# Antibody substitutions against a DUF982 domain-containing protein

The target is a DUF982 domain-containing protein from Brucellaceae.

Target sequence: MPFRGNKYQGTYAPEDLRVLQVAYNRCCAVLDRCPTTHEDKEILARAIIRTYVSGAHDPDKIAEIVAKLELARV

Starting antibody Fv, numbered sequentially along each chain: VH: EVQLQESGAELVRPGTSVKMSCKAAGYTFTDYVMGWVKQRPGHGLEWIGDILPENGVTNYNEKFKGKATLTADTSSSTAYMQLSSLTSEDSALYYCARPLSDTTRYYGYWGQGTLVTVSA VL: DIVMTQSPASLSASVGETVTITCRASENIYNQLTWYQQKQGKSPQLLVYNANNLAEGVPSRFSGSGSGTQFSLKINSLQPEDFGSYYCQHHGSSTRTFGTGTKLEIK

The predicted pose of the binder on its target:
């Protein structure tokens, strides 16, 4: 789980991390990916973070934006 | 080397609009937000907003909604800010800035600034 | 809206002195506070991020501390190159709020 460890705790508040984790899990569900073992989990987590940083704060909207971009890749 | 090159100084009249640019080099333009910051003499720094070129998502300081419009052109790796309905309060130095990394919210790289002078 | 108040607004000090600049948030911001240095005529530069982490290349005479609502930037043994303006910034989920600024002048 990308947002569970100490990796981001110095950068983000606990409530931010909860939103990011929900968005990540929802995005994984849309993409039919295992959130803990998928090879691209860190790439996906960074896309979730970037979208959050840019102003999207609703985890469902973040997941939709990120999943749409990911599904458009070859 | 991360480089942010801003457009040149602008001398403009009240009631008009101005559009400035920030050309990025040395990194993947689409993966990082581009922030914009206003500096007036005696008023310090004010955050205007951020844009993520990857998806066009923007986040504005409420004070600048309706004043500033942020856009990005991924083909030229250039971010833009347009200021509308200019008044003397808009005379300032305007910076573009990029976060230190794609997962941080504090700015690690800054452009040189675009000076806007609004003269009646 | 979160208000970030710096004090003092201006400060004069001699080379070799130790100074402390403070930044107060109107509500709890955890460690989401970053310090920038701006020398006259230059762009701001990242100095300390997330309250207490020195940016790359920043001399160890700089240190940041605090959490919650009260933060400090300490400069030990001031050097001539340290004068300029210092800004704190809160970087929350939806806002990026700069402090009011502190101008450091060398006597």
């Amino acid at each position: 789980m990308p947002f569970r460890g100490n990796k981001y705790q110095g950068t983000y508040a606990p409530e931010d991390l909860r939103v990011l984790q929900v968005a990540y899990n929802r995005c994984c569900a849309v993409l039919d990916r295992c959130p803990t073992t998928h090879e691209d989990k860190e790439i996906l987590a960074r896309a979730i973070i970037r979208t959050y940083v840019s102003g999207a704060h609703d985890p469902d909207k973040i997941a939709e934006i990120v999943a749409k971009l990911e599904l458009a890749r070859v | 080397e991360v480089q942010l090159q801003e457009s040149g100084a602008e001398l403009v009249r009240p009631g008009t609009s101005v559009k400035m640019s920030c050309k990025a080099a040395g990194y993947t333009f689409t993966d990082y937000v581009m922030g914009w910051v206003k500096q007036r003499p005696g008023h310090g720094l004010e955050w205007i907003g951020d844009i993520l070129p990857e998806n066009g998502v923007t986040n504005y300081n409420e004070k600048f909604k309706g004043k500033a419009t942020l856009t990005a052109d991924t083909s030229s790796s250039t971010a833009y800010m347009q200021l509308s309905s200019l008044t003397s309060e808009d005379s300032a130095l305007y910076y573009c800035a990029r976060p230190l990394s794609d997962t941080t919210r504090y700015y690690g790289y800054w452009g040189q600034g675009t000076l806007v002078t609004v003269s009646a | 809206d979160i208000v970030m108040t710096q004090s003092p607004a201006s400060l004069s000090a001699s080379v070799g002195e130790t100074v402390t600049i403070t930044c107060r948030a109107s509500e709890n911001i955890y460690n989401q506070l970053t310090w920038y240095q701006q020398k006259q005529g230059k762009s701001p530069q990242l100095l300390v991020y997330n309250a207490n982490n020195l940016a790359e290349g920043v001399p160890s005479r700089f240190s940041g501390s605090g959490s919650g609502t009260q933060f400090s930037l300490k400069i030990n043994s001031l050097q001539p190159e340290d004068f300029g303006s210092y800004y704190c910034q809160h970087h929350g989920s939806s806002t990026r709020t700069f402090g009011t600024g502190t101008k450091l002048e060398i006597k």

All structures and binding outcomes here are computed predictions rather than measurements.

## Heavy-chain Y32H and D102S with light-chain N50S

When these substitutions are modeled together, the complex is destabilized. In the starting design, heavy-chain D102 in CDR-H3 forms salt bridges with target R46 and R50, heavy-chain Y32 grazes target R50, and light-chain N50 hydrogen-bonds to the target's G10 backbone. The mutant cannot be placed reliably, so its contacts are unknown. Losing the charge at 102 is a plausible but untested cause.

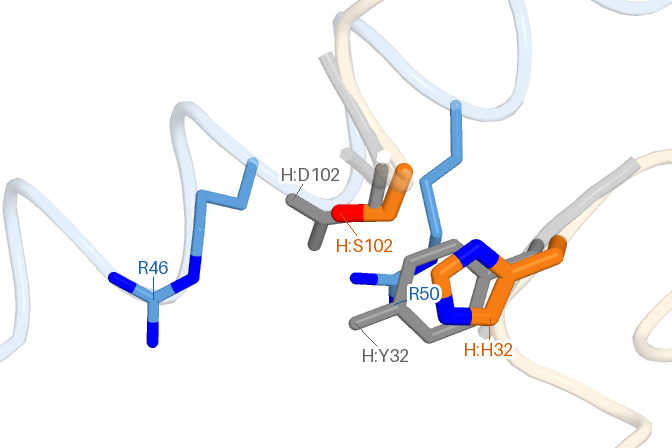
Heavy-chain D102S and Y32H near target R46 and R50, with old side chains gray, new ones orange and target residues blue. In every panel, a dashed line is a polar contact in that particular model; the text follows the consensus of the predictions, so the two can differ.

## Heavy-chain D31W and D102W

Predicted affinity is compromised with D31W and D102W. Both aspartates lie against target R50, with D31 in CDR-H1 also making a backbone hydrogen bond to it. Tryptophan can stack on arginine but is bulky and cannot neutralize it, which may matter here, although the mutant yields no dependable structure.

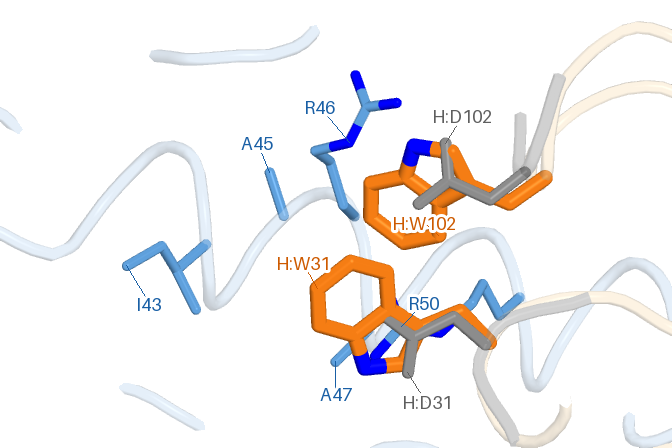
Heavy-chain D102W and D31W, overlaid on the earlier design's pose, near target R46, A47 and R50.

## Heavy-chain L52A and T58S with light-chain S93P

This triple mutant is predicted to bind about as tightly as the running best, which is unchanged. In CDR-H2, alanine gives up most of L52's packing on target R50 and S54, while position 58 remains peripheral. Light-chain P93 keeps the serine's contacts with target Y52 and H57 and adds packing on D16. Heavy-chain D102 loses its bridge to target R50 but packs on R46, so gains and losses may cancel.

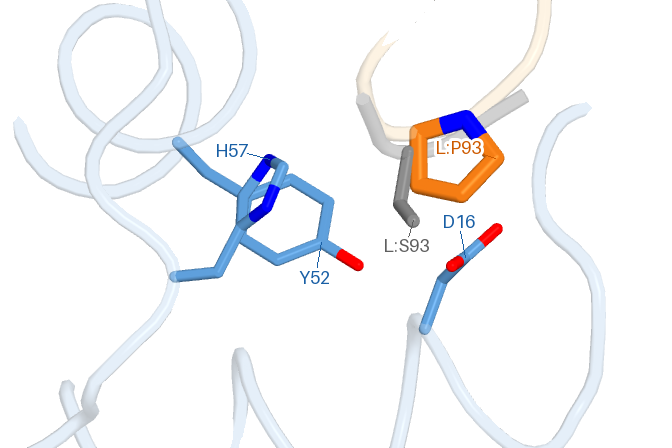
Light-chain S93P beside target D16, Y52 and H57.

## Heavy-chain T103D with light-chain Y30N

The T103D, Y30N mutant brings no clear predicted gain or loss and is set aside. In CDR-H3, the aspartate preserves the threonine's contacts with target Y12 and I49, loses packing on Y8, and forms salt bridges with K7 and R46. In CDR-L1, asparagine abandons the tyrosine's packing on target A13, P14 and E15 and its hydrogen bond to E15. The new charge pairs may offset the missing ring.

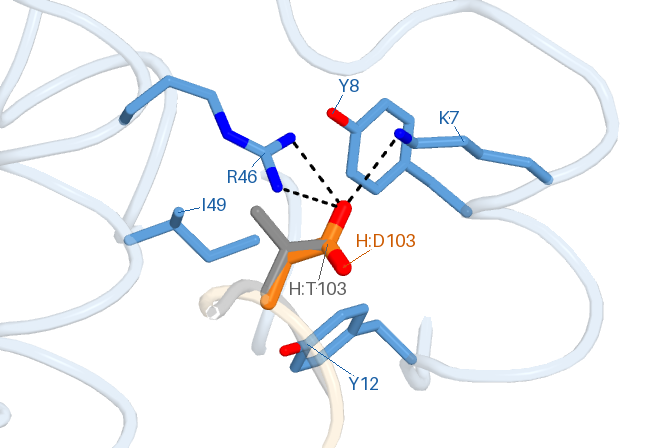
Heavy-chain T103D among target K7, Y8, Y12, R46 and I49.

## Heavy-chain Y32F and N59T

With Y32F and N59T modeled, the complex is essentially unaffected, and neither is retained. Phenylalanine loses only a marginal contact with target R50. In CDR-H2, N59 makes a main-chain hydrogen bond with target S54 and packs on G55, whereas threonine hydrogen-bonds to the backbone of both, apparently an even exchange.

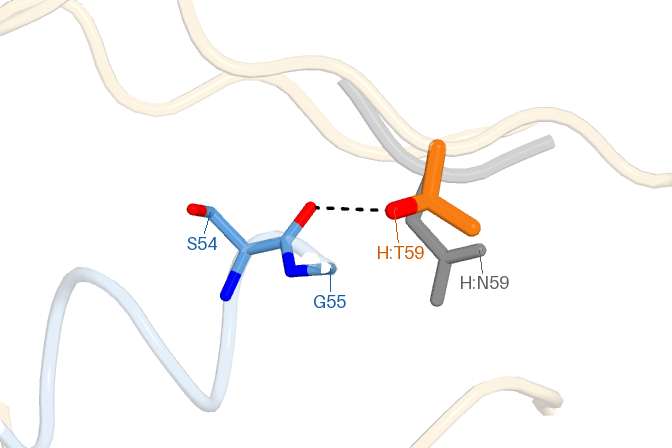
Heavy-chain N59T beside target S54 and G55.

## Heavy-chain D31Q

Predicted affinity improves with D31Q, and this mutant becomes the running best. Glutamine still packs on target R50 but lacks the earlier backbone hydrogen bond, so the contacts do not explain the gain. With heavy-chain E54 and D102 already pairing with that arginine, a third acid may be unnecessary.

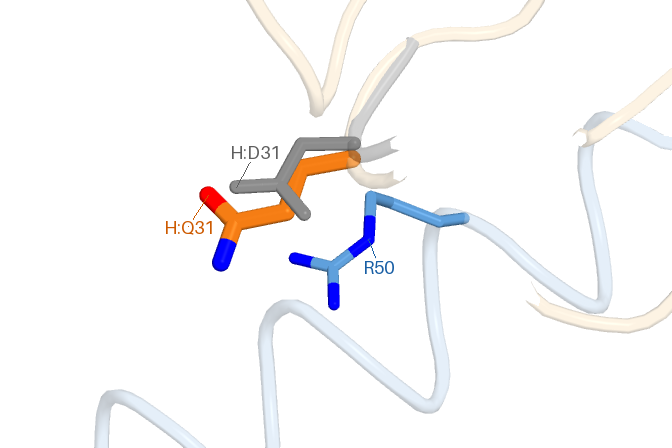
Heavy-chain D31Q beside target R50.

## Heavy-chain P99L

The P99L mutant is predicted to bind more tightly than the running best and replaces it. Proline, at the base of CDR-H3, makes no persistent target contact. Leucine just reaches target V53, while heavy-chain V33 stops packing there. So light a contact is a thin explanation, and removing proline's backbone constraint may also help.

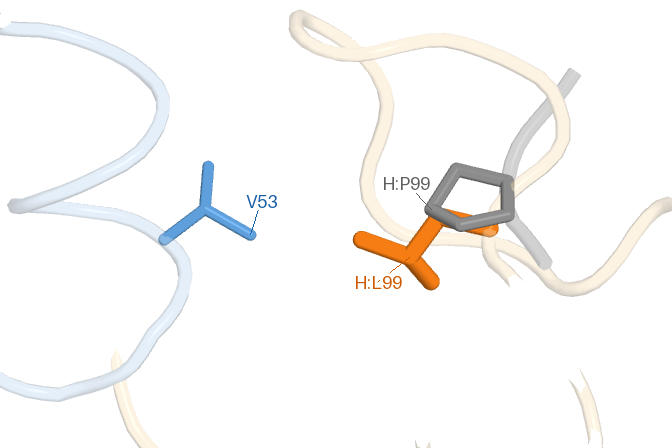
Heavy-chain P99L near target V53.

## Heavy-chain N55Q

The N55Q mutant is dropped, as it is predicted to bind worse. N55 in CDR-H2 hydrogen-bonds to target T51 and packs on I65, and glutamine keeps only the packing. Heavy-chain V57 also loses contact with target G55 and A56, and heavy-chain N59 loses its main-chain bond to target S54. The longer side chain may displace the loop.

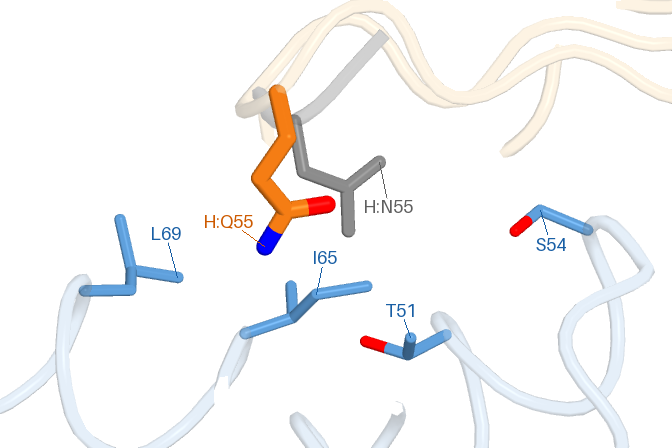
Heavy-chain N55Q among target T51, S54, I65 and L69.

## Heavy-chain E54W and D102W with light-chain Q32V

When these three are modeled, the complex is severely destabilized. Heavy-chain E54 pairs with target R50 and packs on L69, and heavy-chain D102 bridges target R46 and R50, whereas light-chain Q32 only brushes the target. No trustworthy pose emerges, but replacing both acids with large rings probably leaves the arginines without charged partners.

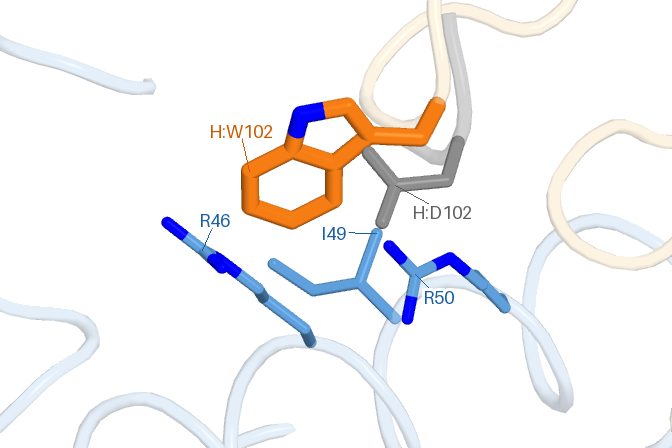
Heavy-chain D102W near target R46, I49 and R50.

## Heavy-chain N55A

Predicted affinity is essentially unaltered by N55A, so the asparagine stays. Alanine cannot hydrogen-bond to target T51 and scarcely reaches I65, and heavy-chain N59 again loses its bond to target S54. Both hydrogen bonds therefore look dispensable, suggesting that glutamine's penalty comes from its length.

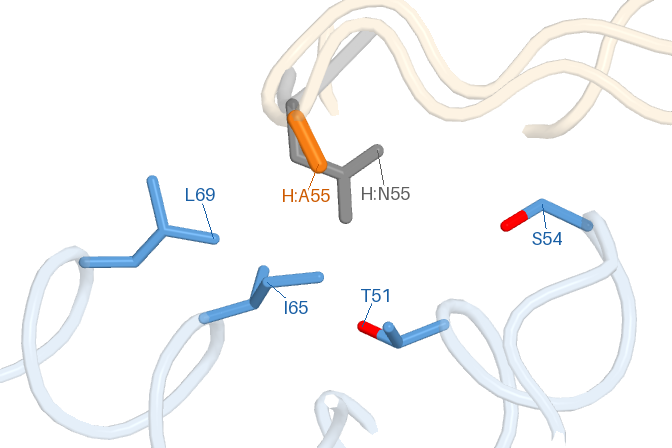
Heavy-chain N55A among target T51, S54, I65 and L69.

## Heavy-chain V57I and R105M with light-chain S93K

This combination is predicted to bind more tightly than the running best, and all three substitutions are carried forward. Heavy-chain I57 still packs on target S54 and G55, though no longer on A56. In CDR-H3, methionine retains the arginine's packing on target Y12 and V53 but gives up a salt bridge to D16 and a hydrogen bond to the T11 backbone. Light-chain K93 keeps the serine's contacts and adds packing on target H57. A nonpolar side chain may suit the Y12 and V53 surface, but no substitution can be credited alone.

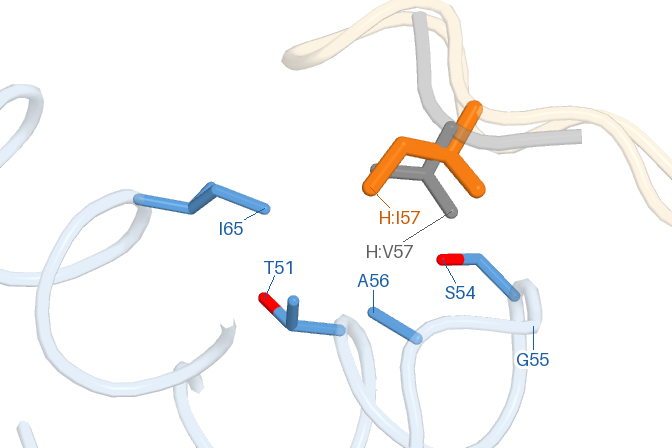
Heavy-chain V57I near target S54, G55 and A56.

## Heavy-chain L99Q

The L99Q mutant is predicted to bind worse and is discarded. Glutamine grazes target V53 as leucine does, and contacts elsewhere shift both ways, with light-chain Y30 losing its hydrogen bond to target E15. Since leucine outperforms both proline and glutamine, the position seems to prefer a flexible hydrophobic residue.

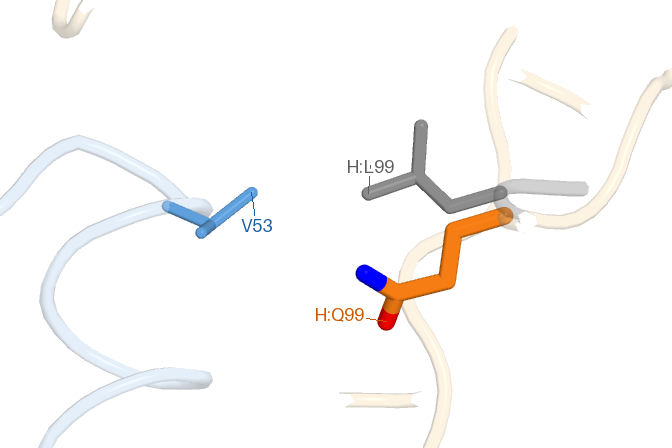
Heavy-chain L99Q near target V53.

## Heavy-chain N59P with light-chain H91N

Modeling N59P with H91N stabilizes the complex, giving a new running best. Proline packs on target S54, where asparagine lay against G55, and light-chain position 91 makes no lasting target contact in either form. Heavy-chain N55 gains a hydrogen bond to target S54 and heavy-chain M105 gains packing on target Y52, while light-chain K93 loses its Y52 contact and its hydrogen bond to target H57. Proline may stiffen CDR-H2, though an indirect effect of H91N is also possible.

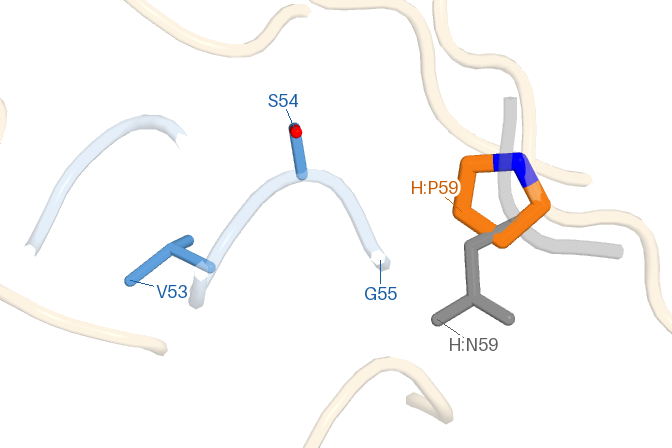
Heavy-chain N59P beside target V53, S54 and G55.

## Heavy-chain D102L with light-chain R96G

Predicted affinity is severely compromised by D102L with R96G. Leucine packs on target R46 and R50 but forms neither salt bridge, and glycine removes the hydrogen bond from light-chain R96 in CDR-L3 to the target's V53 backbone. Either loss could be responsible.

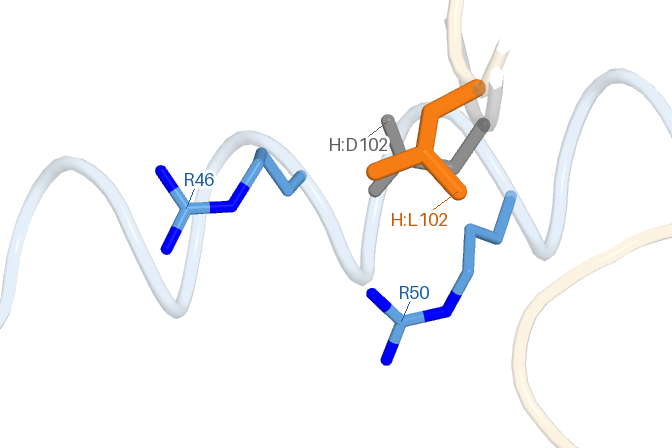
Heavy-chain D102L against target R46 and R50.

## Heavy-chain E54N with light-chain Q32R

This pair is predicted to bind far more loosely than the running best. Heavy-chain N54 loses the glutamate's salt bridge to target R50 and most of its packing on L69. Light-chain R32 trades a hydrogen bond to the target's T11 backbone for a salt bridge with D16, while light-chain Y30 stops packing on target P14. The lost acid, the bulky arginine or both may account for the decline.

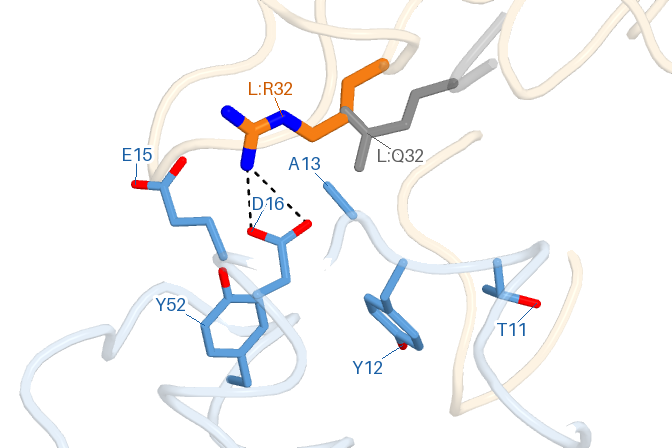
Light-chain Q32R near target T11, A13, E15 and D16.

## The resulting design and what the target favors

The best design carries heavy-chain D31Q, V57I, N59P, P99L and R105M with light-chain H91N and S93K. It is predicted to bind far better than the starting design, with moderate confidence in the modeled interface.

Final sequence: VH: EVQLQESGAELVRPGTSVKMSCKAAGYTFTQYVMGWVKQRPGHGLEWIGDILPENGITPYNEKFKGKATLTADTSSSTAYMQLSSLTSEDSALYYCARLLSDTTMYYGYWGQGTLVTVSA VL: DIVMTQSPASLSASVGETVTITCRASENIYNQLTWYQQKQGKSPQLLVYNANNLAEGVPSRFSGSGSGTQFSLKINSLQPEDFGSYYCQHNGKSTRTFGTGTKLEIK

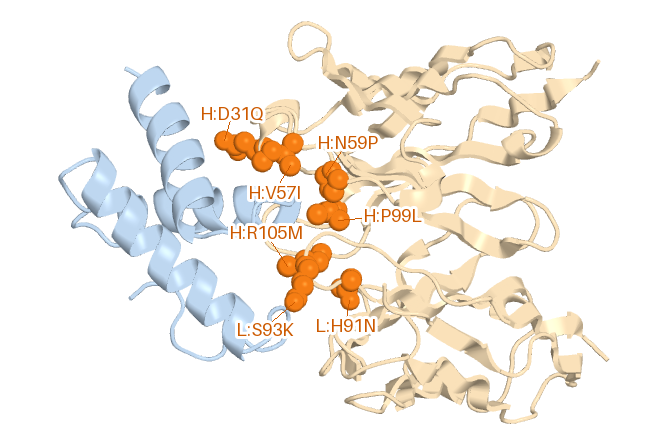
The final complex, with the target pale blue, the antibody pale orange and side chains that differ from the start as orange spheres.

The predictions favor acids at heavy-chain 54 and 102, facing target R50 and R46. Every mutant lacking either fares worse, although each also carries other substitutions. Neutral glutamine is preferred to aspartate at heavy-chain 31.

Around target Y12 and Y52 to G55, the predictions favor nonpolar heavy-chain residues. The clearest case is L99, whereas I57, P59 and M105 are supported only in combination. The light chain contributes Y30 against target A13 to E15, K93 against H57, and polar side chains at 31, 32, 50 and 96 that hydrogen-bond to the target's backbone, though none is tested alone.

The changes to avoid are neutral replacements for the two acids, and glutamine at heavy-chain 55 or 99. Light-chain R96G and Q32R also warrant caution, since each accompanies a large predicted loss.